# Fitting a minibinder to a Lacrimispora recombinase

How can one small protein satisfy a surface that is both charged and oily? This site, on a Lacrimispora protein with a resolvase/invertase-type recombinase catalytic domain, sets arginines and polar loops beside helices bearing leucines and aromatic rings. A partner must cover the nonpolar groups while compensating the polar ones for the water it displaces.

Target sequence: MKTDNKKSVSRNAWIYCRVASNENNSIEMQRDRLIRFANERGFNIAGISQDIGSGLDFSRKGLAETKKAVCSKNADVVLVFNVSRIGRDTLKTTAYMKELNTLGAEFLSPTDGTIDIDFLEDAISRYYIKELS

Starting binder, a helical design of 79 residues: MTLLEKAKKIIRKKASNIQYKEAVLKFIDEGKNANSEEELKELEFEIVSENFTEDESDEVIELIFMFYKLLKEFEAEQQ

Backbone model:
């Protein structure tokens, strides 16, 4: 009996939003755009988490909620407006995404499509050891 | 043209603001001398987080991610 590759009818998406301060309903606008993106792609929206706070603080509750959803298999896709919504520290941001990717989630952005986390991690590492100069 | 020079050329075209462009180019130029991921993180913090508010820095961070992607894409083209 082989597994299939048939496709799932839909995937379970978790929406994550962040703004530094919520002026002019900025976080609601980000959320609404991501809800529309999920609907256009036929995803089931498993949940939404949000943070109003610094992109340098990786102990944010919304990031922890997102990780919990992936760990418990409630979501297998995480939607963000762009990578900077996760954080302002490129190394920690990439590490967070890699951790969740190892747990089974992909990251998608309406502006960038699927985020190739291994590609980014490799590029950063090789830049550091000067293989890409 | 080196991979860094090719990436910098694209960054110069994409940056919307002179200060953001200069910050990213400085990160690229000084980052090649970093000897660890921690040194890169410290350089990024110095250039980006100390000079820009959270909302102003989104484009700068996105440009740094673009830089990394461009390096790897250009390398693949050279084989």
């Amino acid at each position: 009996m082989k597994t299939d590759n048939k496709k799932s009818v839909s995937r379970n998406a978790w929406i994550y939003c962040r703004v530094a301060s919520n002026e002019n309903n900025s976080i609601e606008m980000q959320r609404d755009r991501l809800i529309r993106f999920a609907n256009e792609r036929g995803f089931n929206i498993a949940g939404i988490s949000q943070d109003i706070g610094s992109g340098l603080d990786f102990s944010r509750k919304g990031l922890a909620e997102t990780k919990k959803a992936v760990c418990s298999k409630n979501a297998d896709v995480v939607l963000v407006f762009n990578v900077s919504r996760i954080g302002r520290d490129t190394l920690k941001t990439t590490a967070y995404m890699k951790e969740l990717n190892t747990l089974g989630a992909e990251f998608l952005s309406p502006t960038d499509g699927t985020i190739d986390i291994d590609f980014l991690e490799d590029a950063i590492s090789r830049y550091y050891i000067k293989e890409l100069s | 043209m080196t991979l860094l020079e090719k990436a910098k050329k694209i960054i110069r075209k994409k940056a919307s603001n002179i200060q953001y462009k200069e910050a990213v180019l400085k990160f690229i130029d000084e980052g090649k001398n970093a000897n660890s991921e921690e040194e890169l993180k410290e350089l990024e913090f110095e250039i980006v987080s100390e000079n820009f508010t959270e909302d102003e820095s989104d484009e700068v961070i996105e440009l740094i991610f673009m830089f990394y992607k461009l390096l790897k894409e250009f390398e693949a083209e050279q084989q």

All structures and outcomes here are computed, with no experimental confirmation. Every mutation is in the binder, and each trial is compared with the parent, the best design up to that point.

## Trial 1

What happens with Asn35 to Ile in a loop, plus Glu62 to Leu and Tyr68 to Arg in helix 4? The variant is predicted to bind much more weakly.

No reliable complex emerges. In the parent, Glu62 hydrogen-bonds to target Val83 and Ser84, Tyr68 rests against target Ala123, Ile124 and Tyr127, and Asn35 is peripheral. Putting grease in a polar spot and charge in a greasy one could each be costly.

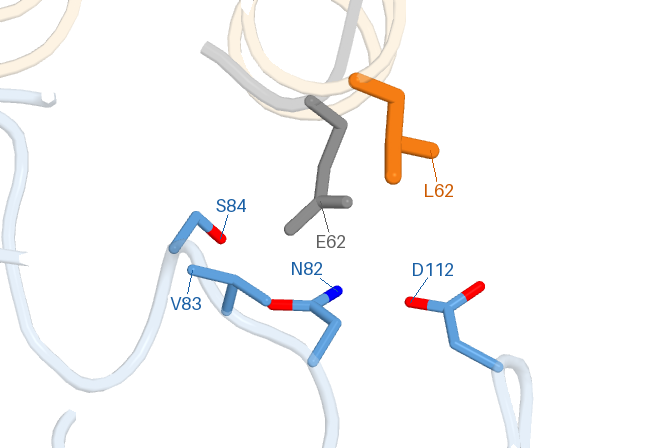
Glu62 to Leu, overlaid on the parent's pose near target Asn82, Val83, Ser84 and Asp112, with the old side chain gray, the new one orange and target residues blue. Only one of the repeated predictions is pictured each time, with dashes for its possible hydrogen bonds; the discussion ignores those that don't recur across predictions.

## Trial 2

How do Lys41 to Asp and Val48 to Ile, both in helix 3, affect the design? Predicted binding is weaker.

Lys41 forms a salt bridge with target Asp89. Aspartate reaches target Leu91 but turns that attraction into repulsion, a plausible cause of the loss. Neither valine nor isoleucine at 48 keeps steady contact with the target.

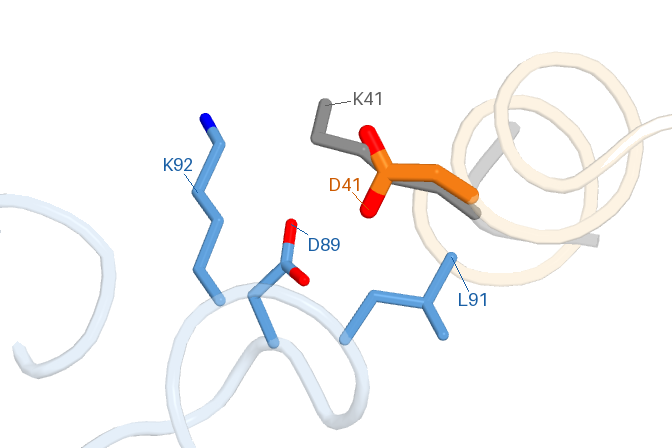
Lys41 to Asp beside target Asp89, Leu91 and Lys92.

## Trial 3

What follows from Phe27 to Tyr in helix 2 and Glu44 to Lys in helix 3? The pair is predicted to bind far more weakly.

The model finds no dependable pose. Glu44 hydrogen-bonds to the backbone and side chain of target Thr90, and lysine cannot accept such bonds, even if its charge suits nearby target Asp89. Phe27 only grazes target Tyr127, but its mutation may also contribute.

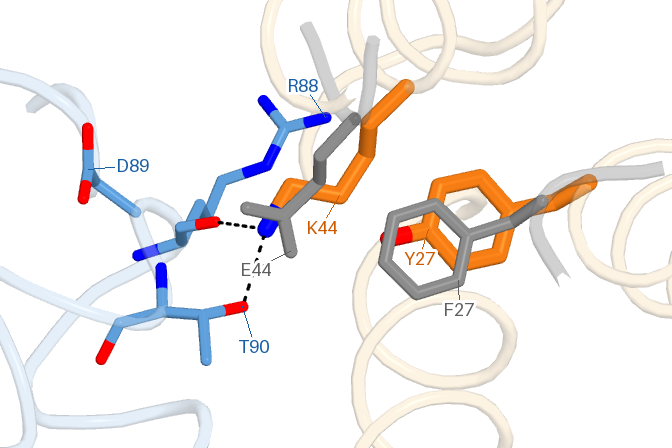
Glu44 to Lys and Phe27 to Tyr, with target Arg88, Asp89 and Thr90.

## Trial 4

What do Glu54 to Gly and Lys72 to Gly do in helix 4? This design is predicted to bind more tightly and becomes the parent.

Glu54 gives up salt bridges to target Arg18 and Arg88, and Lys72 gives up its bridge to target Asp122 and its packing on target Phe119. Both glycines make only glancing contact. Binder Asp58 gains a hydrogen bond involving the backbone with target Ser84, so the helix may settle differently, but the contacts do not really explain the gain.

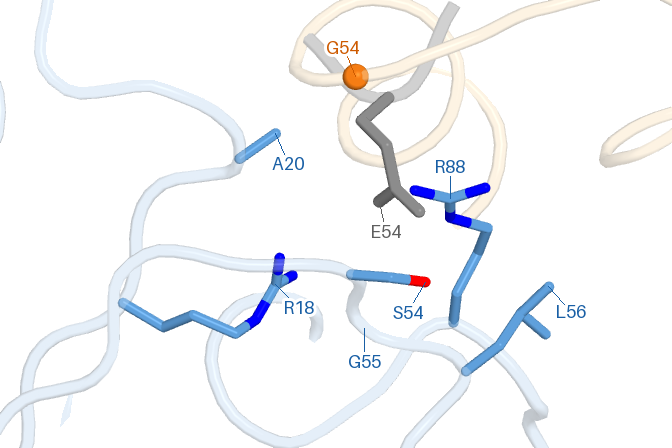
Glu54 to Gly near target Arg18, Ala20, Ser54 and Arg88.

## Trial 5

Where do Ile28 to Met in helix 2 and Asp58 to Val in helix 4 leave the design? It is predicted to bind much more weakly.

Asp58 forms salt bridges with target Arg18, Arg85 and Arg88, whereas valine is uncharged and scarcely reaches the surface. Met28 preserves the backbone hydrogen bond to target Tyr127, so the lost carboxylate is the likelier cause.

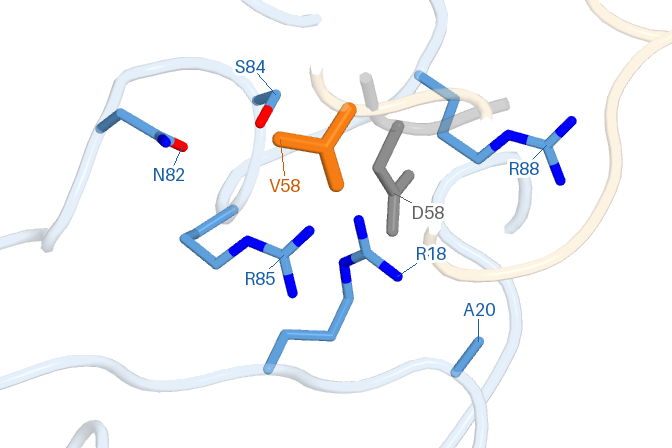
Asp58 to Val among target Arg18, Ser84, Arg85 and Arg88.

## Trial 6

What is the effect of Ile28 to Val in helix 2 with Phe65 to Pro and Gly72 to Arg in helix 4? Predicted binding becomes far weaker.

The variant has no trustworthy placement. The parent's Phe65 nestles among target Val83, Thr90, Thr93 and Leu120. Proline removes that ring and tends to disrupt helices, making it the leading suspect, though the other mutations are not tested alone.

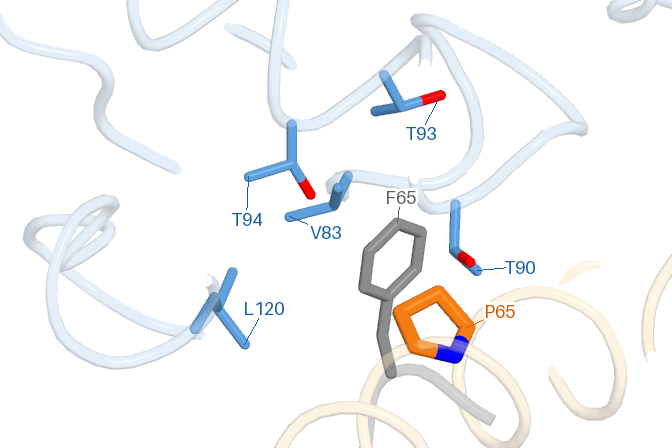
Phe65 to Pro, overlaid on the parent's pose by target Val83, Thr90, Thr93 and Leu120.

## Trial 7

How does helix 4 respond to Gly54 to Trp and Phe67 to Ala? A much weaker complex is predicted.

No convincing pose remains. Tryptophan may crowd target Ala20 and Arg88, which Gly54 just brushes, while alanine removes the ring that lies against target Tyr127. Either could account for the result.

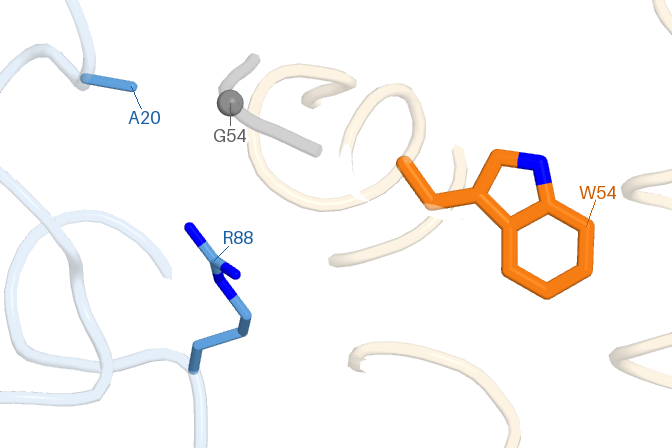
Gly54 to Trp, overlaid on the parent's pose near target Ala20 and Arg88.

## Trial 8

What comes of Ser36 to Met in a loop and Phe65 to Met in helix 4? The variant is predicted to bind far more weakly.

Its position on the target is uncertain. Ser36 hardly meets target Tyr128, so suspicion falls on losing the well-packed Phe65. Methionine is hydrophobic too, but its flexible chain may be a poor substitute for a flat ring.

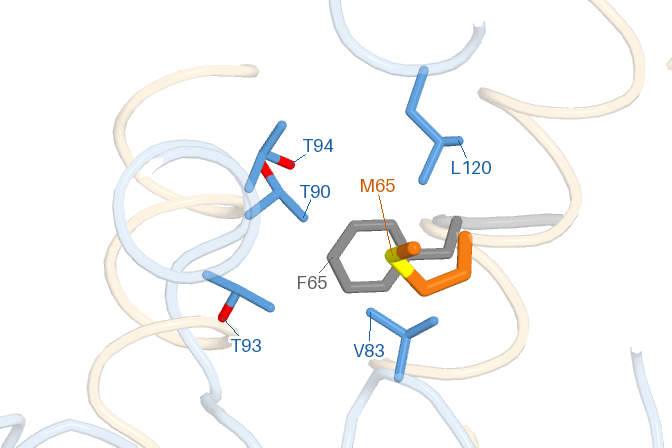
Phe65 to Met, overlaid on the parent's pose by target Val83, Thr90, Thr93 and Leu120.

## Trial 9

What does Val48 to Gln in helix 3 do? It is predicted to bind much more tightly, and this design becomes the parent.

Valine makes no lasting contact, but glutamine lies against target Arg88 and hydrogen-bonds to its backbone and side chain. Reach and a polar tip probably both matter, since isoleucine makes no such contact in trial 2. Binder Glu44 also gains a hydrogen bond to target Tyr128, and binder Asp55 one to target Ser21, while helix 2 loses its backbone bonds to target Tyr127.

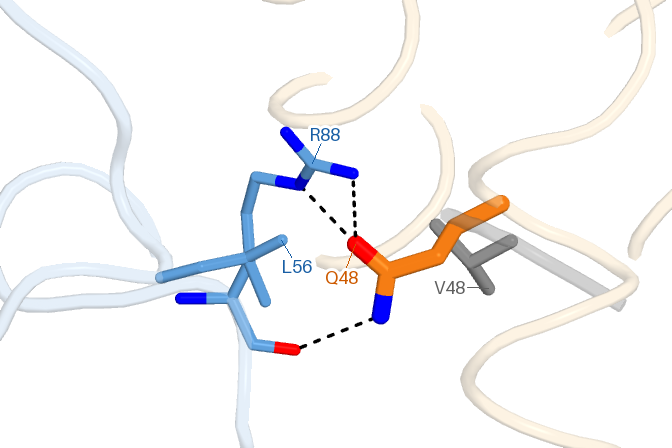
Val48 to Gln beside target Leu56 and Arg88.

## Trial 10

How do Tyr68 to Gln and Glu75 to Ser in helix 4 compare with the parent? They are predicted to make binding far weaker.

The complex is no longer well defined. Tyr68 covers target Thr90, Ile124 and Tyr127, and Glu75 pairs with target Arg126. The variant sacrifices both aromatic packing and a salt bridge, and their costs cannot be separated.

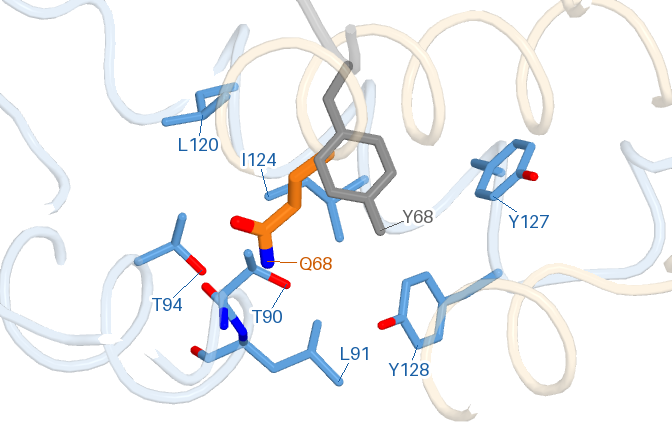
Tyr68 to Gln, overlaid on the parent's pose near target Thr90, Ile124 and Tyr127.

## Trial 11

What results from Glu37 to Pro in helix 3 with Gly54 to Glu and Ser57 to Ala in helix 4? Tighter binding is predicted, so all three pass into the new parent.

Pro37 keeps the contact with target Tyr128 and adds target Leu132; proline is often tolerated at a helix's start. The restored Glu54 hydrogen-bonds to target Ser54 and pairs with target Arg88, against which Ala57 packs as serine does. Binder Glu75 gains a bridge to target Lys130. Credit cannot be divided, but the result cautions against reading trial 4 as a preference for glycine at 54.

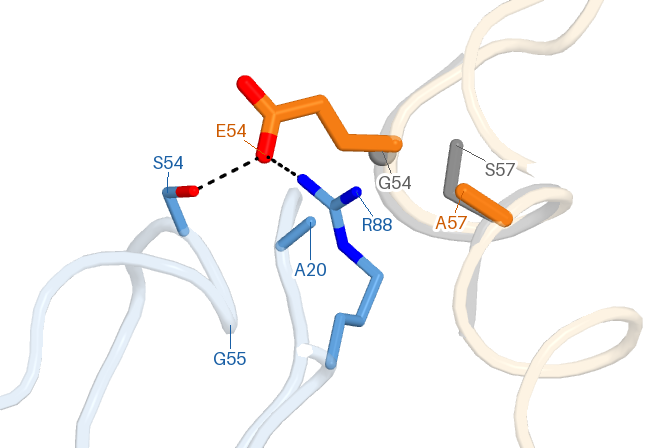
Gly54 to Glu and Ser57 to Ala near target Ala20, Ser54 and Arg88.

## Trial 12

What changes with Ala57 to Arg and Glu73 to Ala in helix 4? The design is predicted to bind more weakly.

Arg57 still touches target Arg88 but brings a like charge beside it, and binder Glu54 loses its hydrogen bond to target Ser54. Ala73 gives up most of the contact with target Phe119. Repulsion and reduced packing may both contribute.

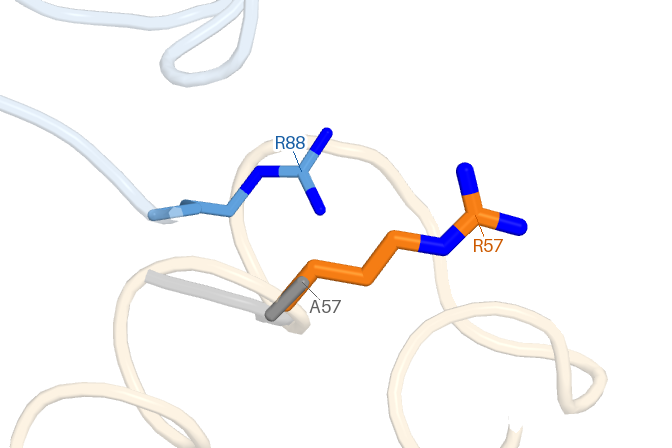
Ala57 to Arg beside target Arg88.

## Trial 13

How does the binder fare with Lys41 to Ser in helix 3, plus Asp55 to Glu and Glu73 to Asn in helix 4? It is predicted to bind much more weakly.

Asp55 hydrogen-bonds to target Ala20 and Ser21, while glutamate holds no steady contact, suggesting that length matters as well as charge. Ser41 packs against target Tyr128, which lysine only skims, and Asn73 stays on target Phe119. Binder Phe27 and Leu40 also leave target Tyr127, so the disturbance is widespread.

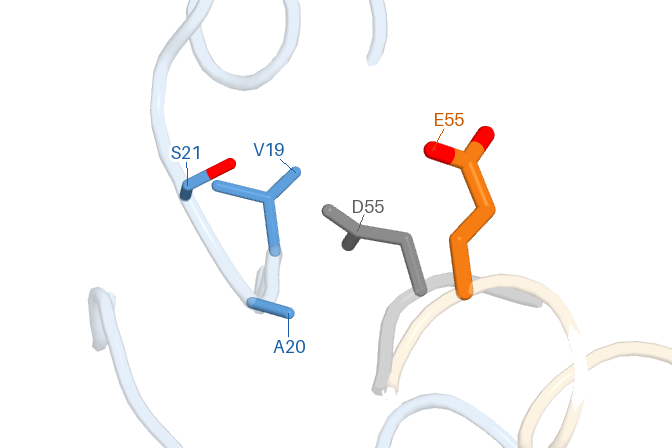
Asp55 to Glu near target Val19, Ala20 and Ser21.

## Trial 14

What about Glu62 to Gln, Met66 to Phe and Tyr68 to Phe, all in helix 4? Predicted binding is about the same, and the parent stays.

Gln62 replaces a like-charge encounter with target Asp112 with a hydrogen bond. Phe68 keeps tyrosine's packing, and position 66 stays clear of the target. Binder Glu75 loses its bridge to target Lys130, which may offset any benefit.

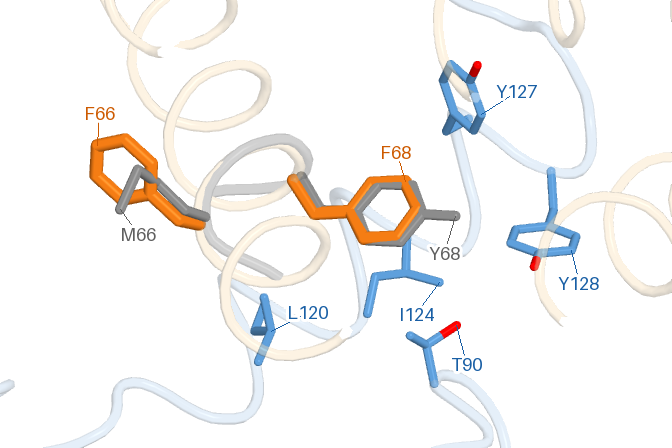
Tyr68 to Phe and Met66 to Phe, with target Thr90, Ile124 and Tyr127.

## Trial 15

What is the consequence of Phe27 to Leu in helix 2? This mutation is predicted to make binding far weaker.

Phe27 packs against target Tyr127, and leucine loses that contact. Binder Pro37, Leu40 and Phe45 also part from target Leu132, Tyr128 and Leu56, respectively. The ring may therefore help position helix 3 as well as touch the target.

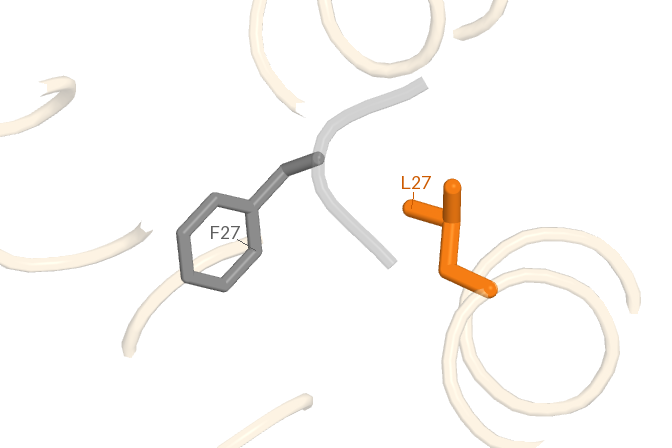
Phe27 to Leu, with the parent overlaid on the new pose and no target residue near enough to draw.

## Trial 16

What does Tyr68 to Phe in helix 4 do alone? It is predicted to bind about as tightly as the parent, which is retained.

Either ring covers target Thr90, Ile124 and Tyr127, so the hydroxyl appears dispensable. Target Lys130 trades its bridge with binder Glu75 for hydrogen bonds to the binder's backbone.

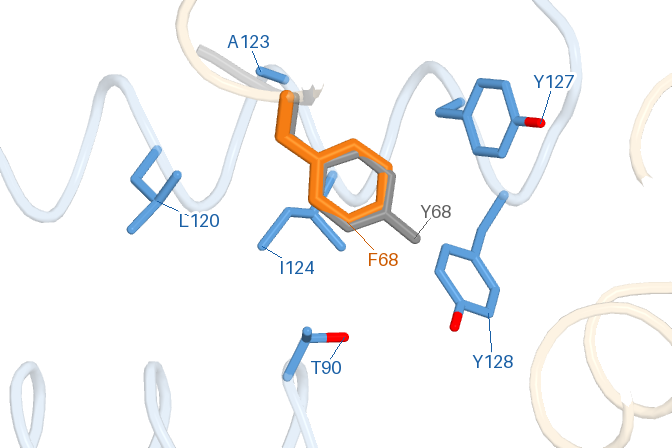
Tyr68 to Phe against target Thr90, Ile124 and Tyr127.

## Trial 17

How do Phe65 to Tyr and Phe67 to Trp affect helix 4? The variant is predicted to bind much more weakly.

Tyr65 keeps phenylalanine's packing and adds hydrogen bonds to target Gly87 and Thr93, and Trp67 still meets target Tyr127. Apart from the loss of binder Glu75's bridge to target Lys130, the contacts offer little explanation. Burying a hydroxyl or accommodating a larger ring may carry a cost.

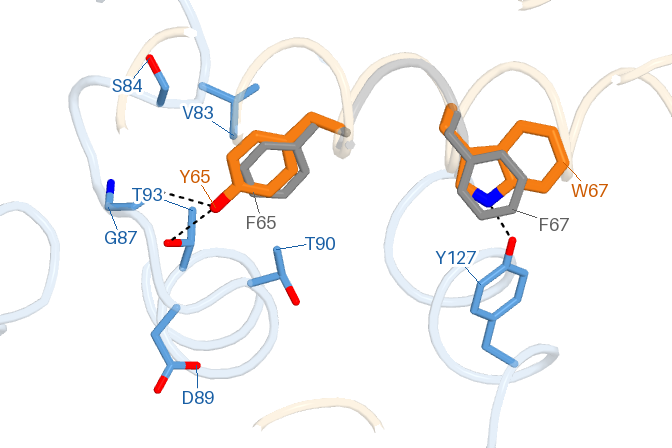
Phe65 to Tyr and Phe67 to Trp, with target Val83, Gly87, Thr93 and Tyr127.

## What the predictions favor

The best design comes from trial 11 and is predicted to bind much more tightly than the start, in a confidently modelled pose. It carries Glu37 to Pro, Val48 to Gln, Ser57 to Ala and Lys72 to Gly.

Final sequence: MTLLEKAKKIIRKKASNIQYKEAVLKFIDEGKNANSPEELKELEFEIQSENFTEDEADEVIELIFMFYKLLGEFEAEQQ

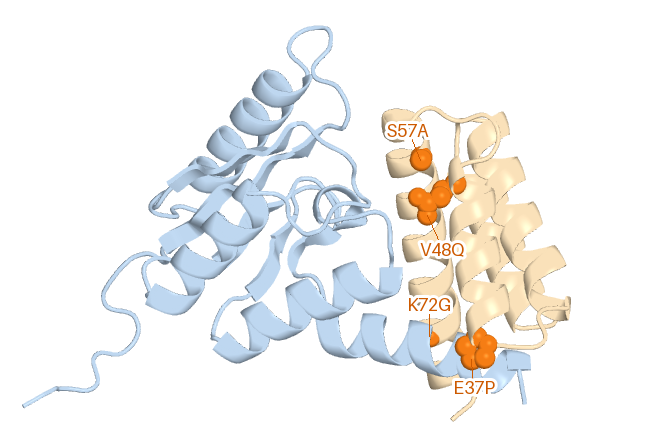
The final complex, with the target pale blue, the binder pale orange and side chains that differ from the start as orange spheres.

On the polar side, the predictions favor binder Gln48 reaching target Arg88, the only gain traced to a single mutation. They also favor Asp58 among the target's arginines, the short Asp55 at target Ala20 and Ser21, and Glu44 at target Thr90, although this evidence comes from combined mutations.

On the nonpolar side, they favor binder Phe27 and Phe67 against target Tyr127, Phe65 by target Val83 and Leu120, and either tyrosine or phenylalanine at 68. Of these, only positions 27 and 68 are tested alone.

The changes to avoid appear to be positive charge beside target Arg88, aspartate at 41 facing target Asp89, and the loss or enlargement of well-fitted rings.